The starting design is a nanobody that sits against a DUF4440 domain-containing protein from Actinomycetes, making contact mostly through CDR2 and CDR3. Every structure and binding verdict here is computed, and none is measured.

Target: MTLPDTLSTSEIDELEDRRYAAMVDADLDALEELLSDDVRYAHSNASVDSKASYLELLRNGTLVYHNLEHTTEAVVSRPGVVIVGGTMSGSIHMNGAAKTLNSRVAAVWVAEGERWRLLAFQPTPLPS

Starting nanobody: EVQLVESGGGLVQAGGSLRLSCVASGITISDSVLAWYRQPPGNERDWVATIYPKRTQYADSVKGRFTVSRDNAKNTLYLQMNSLEPEDTATYYCWDAFRNIWGQGTLVTVSS

Predicted structure:
């Protein structure tokens, strides 16, 4: 059996749509499937979560995503790795404080066995 | 003024059940994300359960035994606790994630 060494545009769009929908819905089963066990998840405030600590924020309500929009501006592919450059905007609560998100983002997806999983996420807030 | 007030705690034998209530005033809970936490004697506050609009999440230690619900007409969050164990002994708090507001807590003691 031969695994594809990259993802089509429609396949990456589906993965990204699934991830953002799961964030808003707090669908932890979907996120467990989509995130690498080694994921490094950065936030706009420069904090970094592991898979376990990121999911715990959603599980206990410390981080709540109300709505998110995302775009893909560029895709860079290498065997077993896809980097998605784009934007993310929306509104959240973090530890009870309302915040808005408006960032240029990089998302790194890697092939792990039979699945593609998010290995890294890095937002950079856009200038106002 | 915004308040969350827990009630329903007490002394119960292992294997028993209790239902805790958290009544909100000054806010409407229907659109909020709410949680139950507990603090065992001499320990840190532990997460128990969170209710989202579409989903409810539970700590592994209580899954299958505890159920969270909300009654929007009474502006009240509930925690139904079944098959209680001595390890469930704690002060139970409700929390509103949107406002970072805690109730005063209600003590649950589970005796063997």

Numbering runs sequentially along each chain, without an antibody scheme. In CDR2, K54 and R55 pair with the target's acidic D25 and D27, while T50, Y52 and Q57 hydrogen-bond to target backbone. Framework W47 rests on the target's helical R59 and N60. CDR1's V33 and CDR3's F98 meet the target's V64, on a strand. Each variant is built on the current lead, initially this design, and compared with it.

The binder's T50 hydrogen-bonds to the backbone of target R59 and N60, and R55 forms a salt bridge with target D27. Does T50M+R55L make a better binder?

Prediction: No, a far worse one. No reliable pose emerges. Neither greasy side chain can make those polar bonds, though either could be responsible.

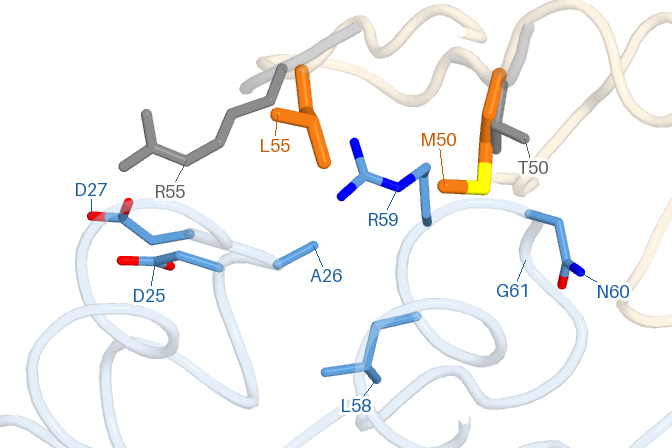
T50M+R55L overlaid on the earlier pose near target D27, R59 and N60, with old side chains gray, new ones orange and the target blue. In every panel, a dashed line is a polar contact in that particular model; the description keeps to bonds found in a majority of the models.

K54 pairs with target D25, and F98 lies against target V64, H66 and H93. Up, down or flat: binding after K54Q+F98Y?

Prediction: Flat. Y98 adds a hydrogen bond to target H66, but neutral Q54 only grazes D25, and framework K63 comes near the like-charged target R59. Gains and losses may cancel.

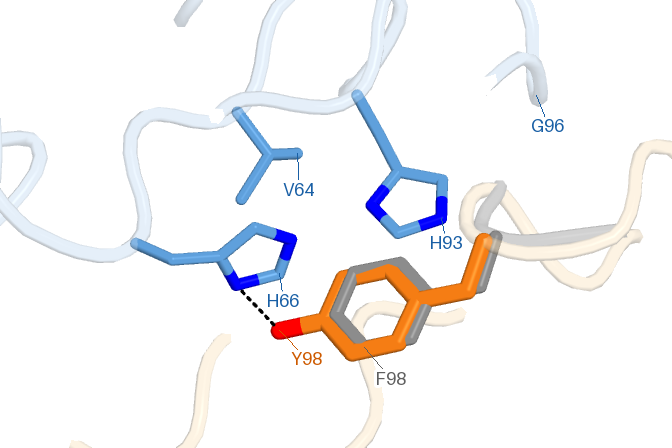
F98Y beside target V64, H66 and H93.

R55 pairs with target D27, while CDR3's R99 just brushes target G96. True or false: R55M+R99P binds less tightly than the current lead.

Prediction: True, by a wide margin, with no dependable pose. Methionine gives up the charge, and proline may distort CDR3.

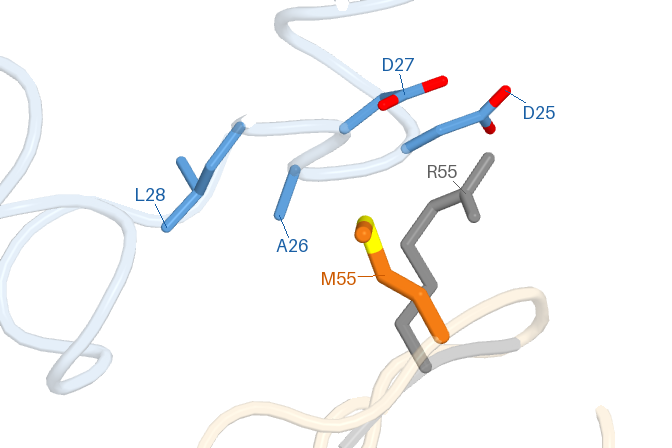
R55M beside target D25 and D27.

T50 bonds to the target's helix backbone, and Q57 bonds to target A26 while leaning on L28 and R59. Does T50S+Q57S improve the binder?

Prediction: No, it is much worse, and its placement is uncertain. Serine can still hydrogen-bond, but the smaller side chains probably sacrifice packing and reach.

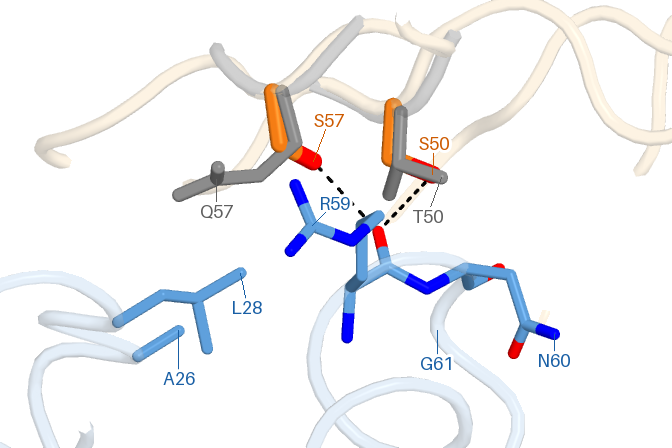
T50S+Q57S near target A26, L28, R59 and N60.

Y52 covers target A26 and V64 and bonds to the backbone of L58, while R55 pairs with target D27. Which way does binding move after Y52M+R55G?

Prediction: It stays about level. M52 rests on target R59, G55 has no lasting contact, and K54 now packs against target D25. T50 and Q57 lose their bonds to target R59 and A26. The contacts do not explain why so much loss is tolerated.

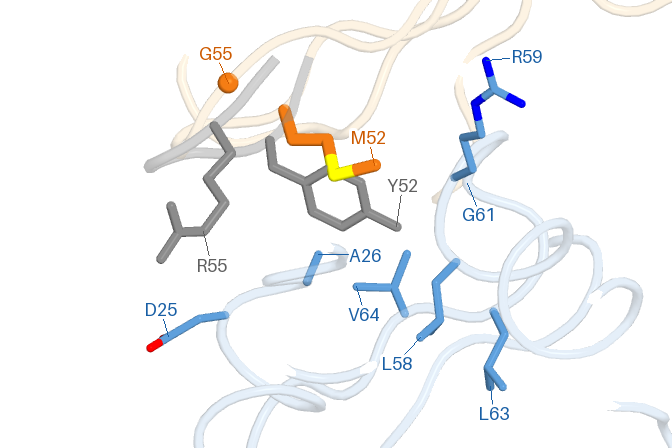
Y52M+R55G near target A26, L58, R59 and V64.

K54 forms a salt bridge with target D25, and F98 meets target V64, H66 and H93. True or false: K54R+F98Y weakens binding.

Prediction: False; it binds more tightly and becomes the current lead. R54 keeps the salt bridge, and Y98 adds a hydrogen bond to target H66. This differs from K54Q+F98Y only at 54, suggesting that positive charge there matters.

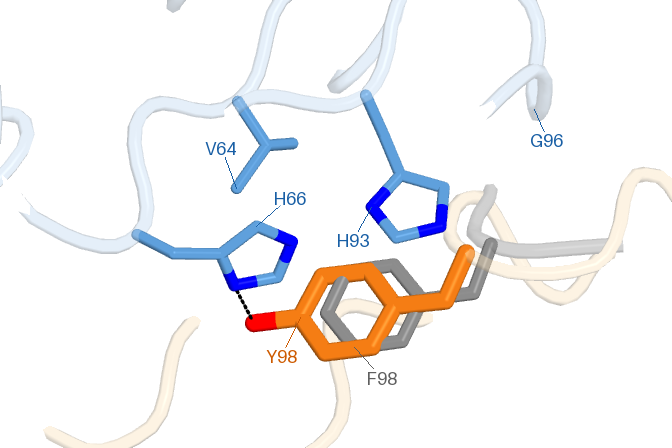
F98Y with target V64, H66, H93 and G96.

CDR1's S32 has no regular target partner, while Y98 bonds to target H66. Is S32Y+Y98F a better binder?

Prediction: No, a far worse one, lacking a trustworthy pose. The hydroxyl at 98 is gone and 32 is bulkier, but the starting design docks with F98, so that lost bond seems an incomplete explanation.

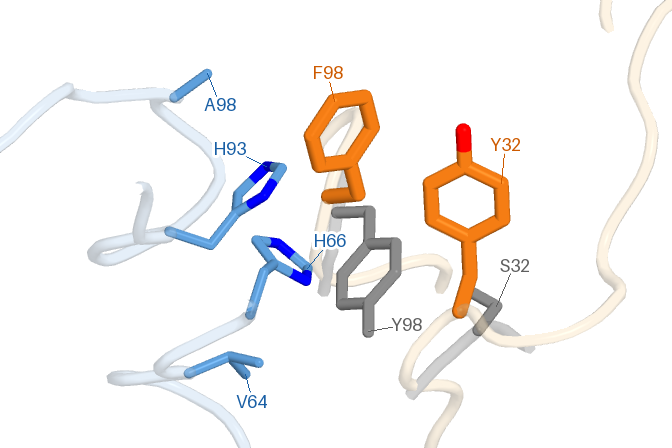
S32Y+Y98F near target V64, H66 and H93.

In the current lead, R55 pairs with target D27 and bonds to the backbone of D25, and Y98 bonds to target H66. Up, down or flat after R55N+Y98F?

Prediction: Sharply down. N55 bonds to the backbone of target D25 and A26 but loses the salt bridge. F98 keeps its packing without the H66 bond. The two polar losses may add up.

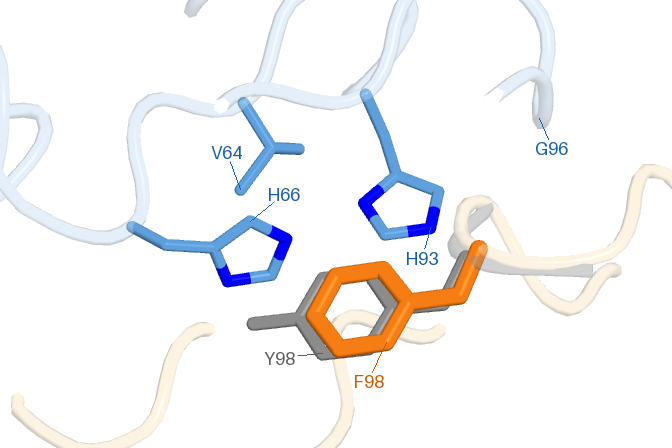
Y98F beside target V64, H66 and H93.

R54 pairs with target D25, and CDR2's Y58 bonds through its own backbone to target R59. True or false: R54F+Y58R binds less tightly.

Prediction: True. R58 preserves the backbone bond, while F54 finds no stable partner. The missing salt bridge is the likelier cause, since a phenyl ring offers aspartate no opposing charge.

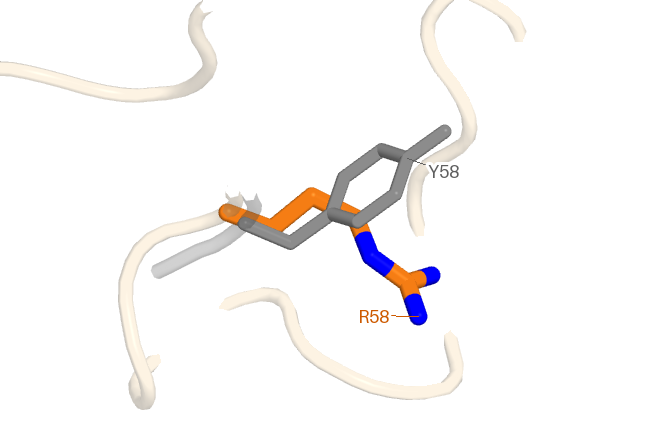
Y58R, with no target residue near enough to be drawn.

T50 bonds to the backbone of target R59 and N60, and Y52 to that of L58. Does T50N+Y52V make a better binder?

Prediction: No, a much worse one, with no convincing pose. Valine lacks tyrosine's reach and hydroxyl, and asparagine may not reproduce threonine's bonding geometry.

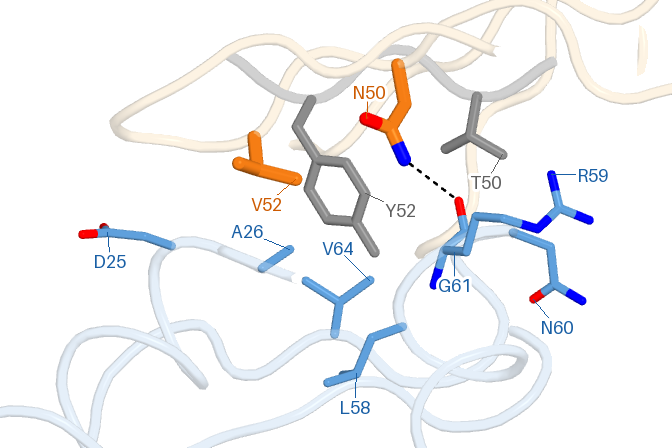
T50N+Y52V near target L58, R59, N60 and V64.

T50 also packs against target N60, and Y52 against target A26 and V64. Does binding rise, fall or hold with T50Q+Y52L?

Prediction: It falls steeply, leaving the pose unresolved. Glutamine may be too long for threonine's spot, and leucine cannot bond to target backbone.

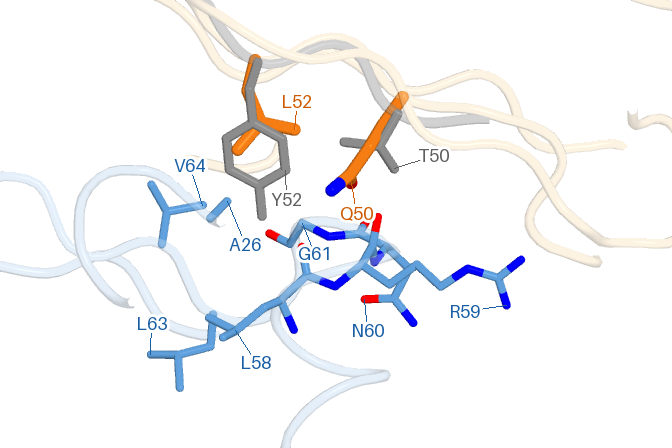
T50Q+Y52L overlaid on the earlier pose near target L58, N60 and V64.

Y52 spans target A26, L58 and V64, while R99 skims target G96. True or false: Y52M+R99Y loosens binding.

Prediction: True, and greatly; no firm pose is found. M52 was tolerated alongside G55, so either R99Y or the different surroundings may be responsible.

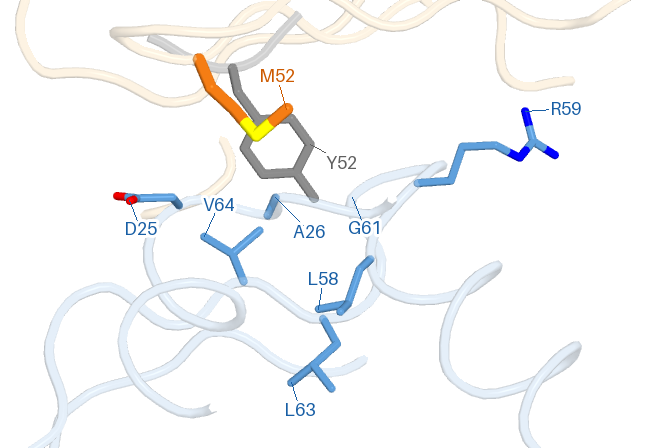
Y52M near target A26, L58 and V64.

R55 engages target D25 and D27, and CDR2's A59 lightly touches target R59. Does R55L+A59T improve the binder?

Prediction: No, it is far worse, without a credible pose. Leucine again puts a greasy group beside acidic residues, although T59 could contribute.

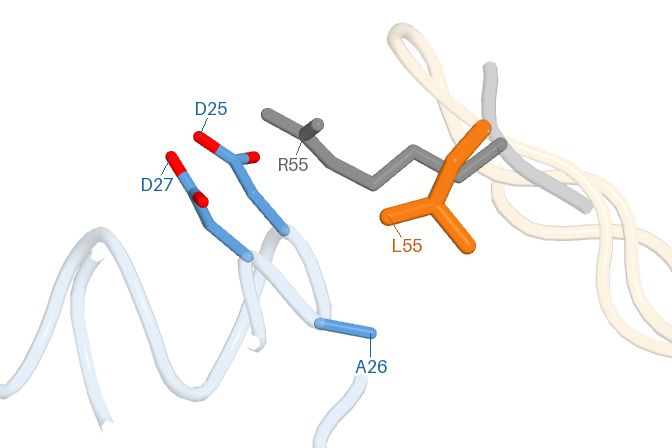
R55L beside target D25, A26 and D27.

Y52 and Y98 both lie against target V64, and they bond to target L58 and H66 respectively. Up, down or flat after Y52I+Y98T?

Prediction: Far down, with no settled pose. Removing both rings probably strips too much cover from the target's V64.

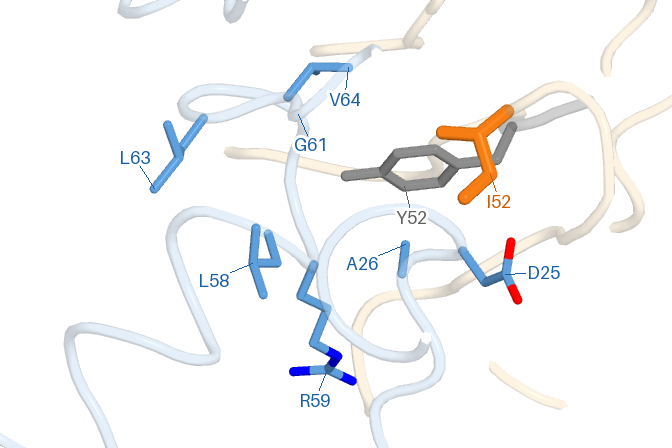
Y52I overlaid on the earlier pose near target A26, L58 and V64.

In the current lead, Q57 leans on target L28 and R59, and R99 grazes target G96. True or false: Q57H+R99D binds less tightly.

Prediction: False; binding tightens, and this becomes the current lead. H57 keeps the packing and restores the bond to target A26's backbone. Framework Y37 gains a bond to target N60's backbone, while R55 loses its bond to D25. D99 still hardly touches the target, so the ring at 57 is the more visible explanation, though the charge reversal could matter.

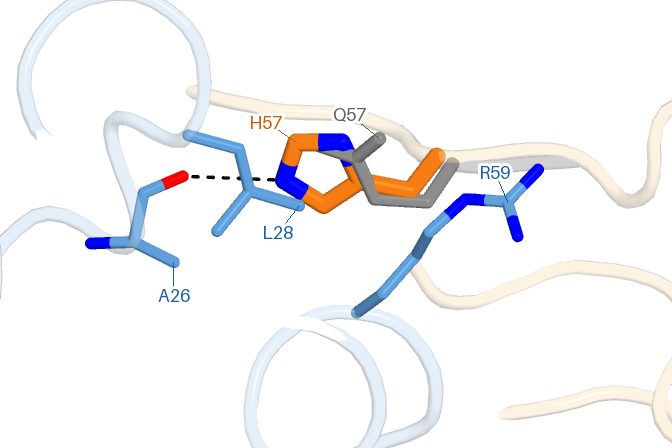
Q57H beside target A26, L28 and R59.

S32 has no lasting target contact, and H57 meets target A26, L28 and R59. Does S32Y+H57Y make a better binder?

Prediction: Yes, and it becomes the current lead. Y57 bonds to the backbone of both target A26 and L28 while keeping its packing, and R55 regains its bond to target D25. Y32 stays out of steady contact, which points toward the longer, hydroxyl-tipped ring at 57 without proving it. Tyrosine at 32 is evidently tolerated here, unlike in its pairing with Y98F.

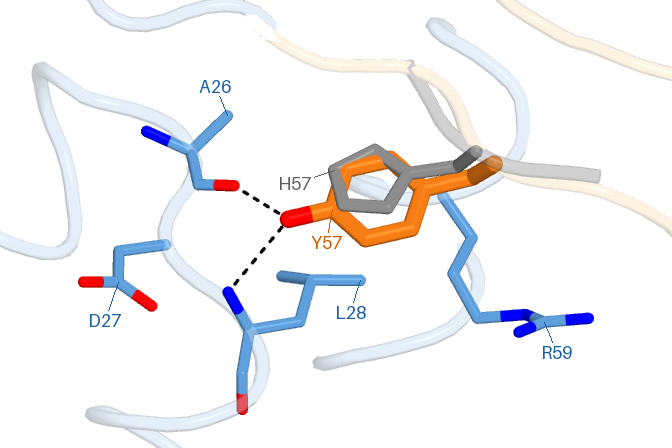
H57Y beside target A26, L28 and R59.

R54 pairs with target D25. Y98 lies against target V64, H66 and H93, though its H66 bond is absent in this lead. Where does binding go after R54Y+Y98R?

Prediction: Down. Y54 loses the salt bridge, and R98 keeps target H66 and H93 but leaves V64. Y52 also leaves V64, and Y37 loses its bond to target N60. Both charge pairing and hydrophobic cover seem to suffer.

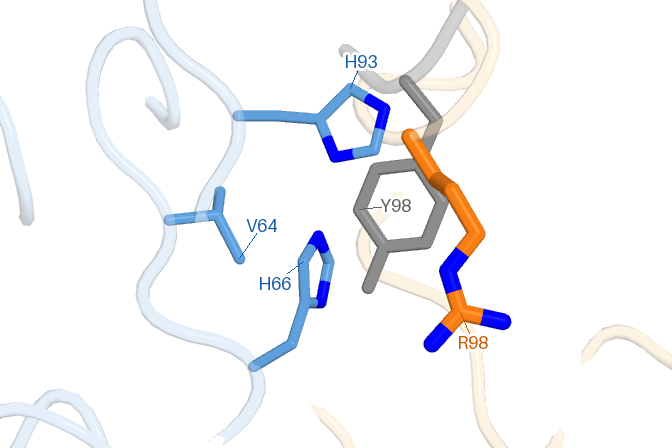
Y98R beside target V64, H66 and H93.

CDR3's W95 rests on target G61, and Y98 on target V64, H66 and H93. True or false: W95T+Y98D binds less tightly.

Prediction: True. T95 loses steady contact, D98 keeps the histidines but leaves V64, and T50 loses its bond to target R59. Small polar side chains probably cannot replace the rings' broad surfaces.

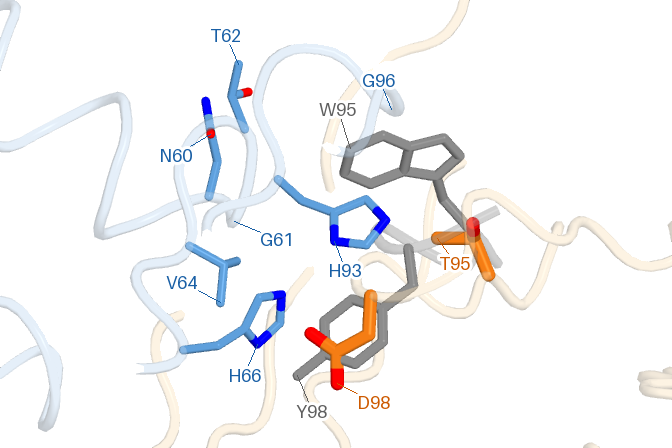
W95T+Y98D near target G61, V64, H66 and H93.

The best design overall is the S32Y+H57Y variant, which differs from the start by S32Y+K54R+Q57Y+F98Y+R99D. It is predicted to bind far better than the start, with a confidently modelled interface.

Final nanobody: EVQLVESGGGLVQAGGSLRLSCVASGITISDYVLAWYRQPPGNERDWVATIYPRRTYYADSVKGRFTVSRDNAKNTLYLQMNSLEPEDTATYYCWDAYDNIWGQGTLVTVSS

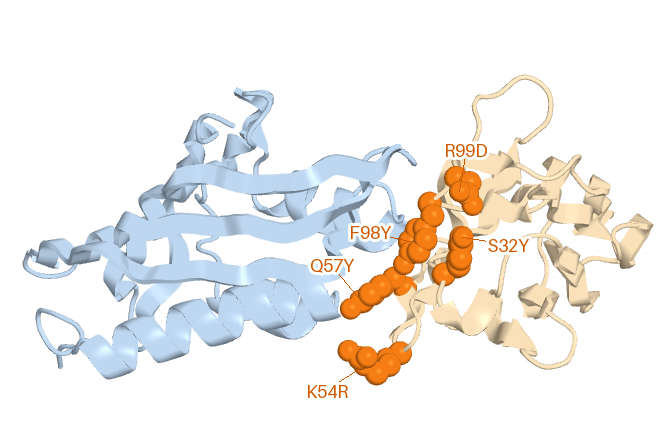
The final complex, with the target pale blue, the binder pale orange and side chains that differ from the start as orange spheres.

So what does this target want? The predictions favor positive charge facing its D25 and D27 loop, with arginine at binder positions 54 and 55. At 57 they favor a ring that can hydrogen-bond, best of all tyrosine, packed on target L28 and R59 and reaching the backbone of A26 and L28.

Along the target's L58 to G61 stretch, they favor keeping compact, polar T50 and aromatic Y52 for backbone bonds, supported by Y37, W47 and W95. Position 98 appears to want tyrosine, covering target V64, H66 and H93. Y32 and D99 make little direct contact, and their own value is unknown.

The predictions argue against uncharged side chains at 54, greasy ones at 55, replacing T50, and giving up the rings at 52, 95 or 98. Replacements always came in pairs, so these preferences are inferences, and the level result for Y52M+R55G shows that even well-connected positions can depend on their neighbors.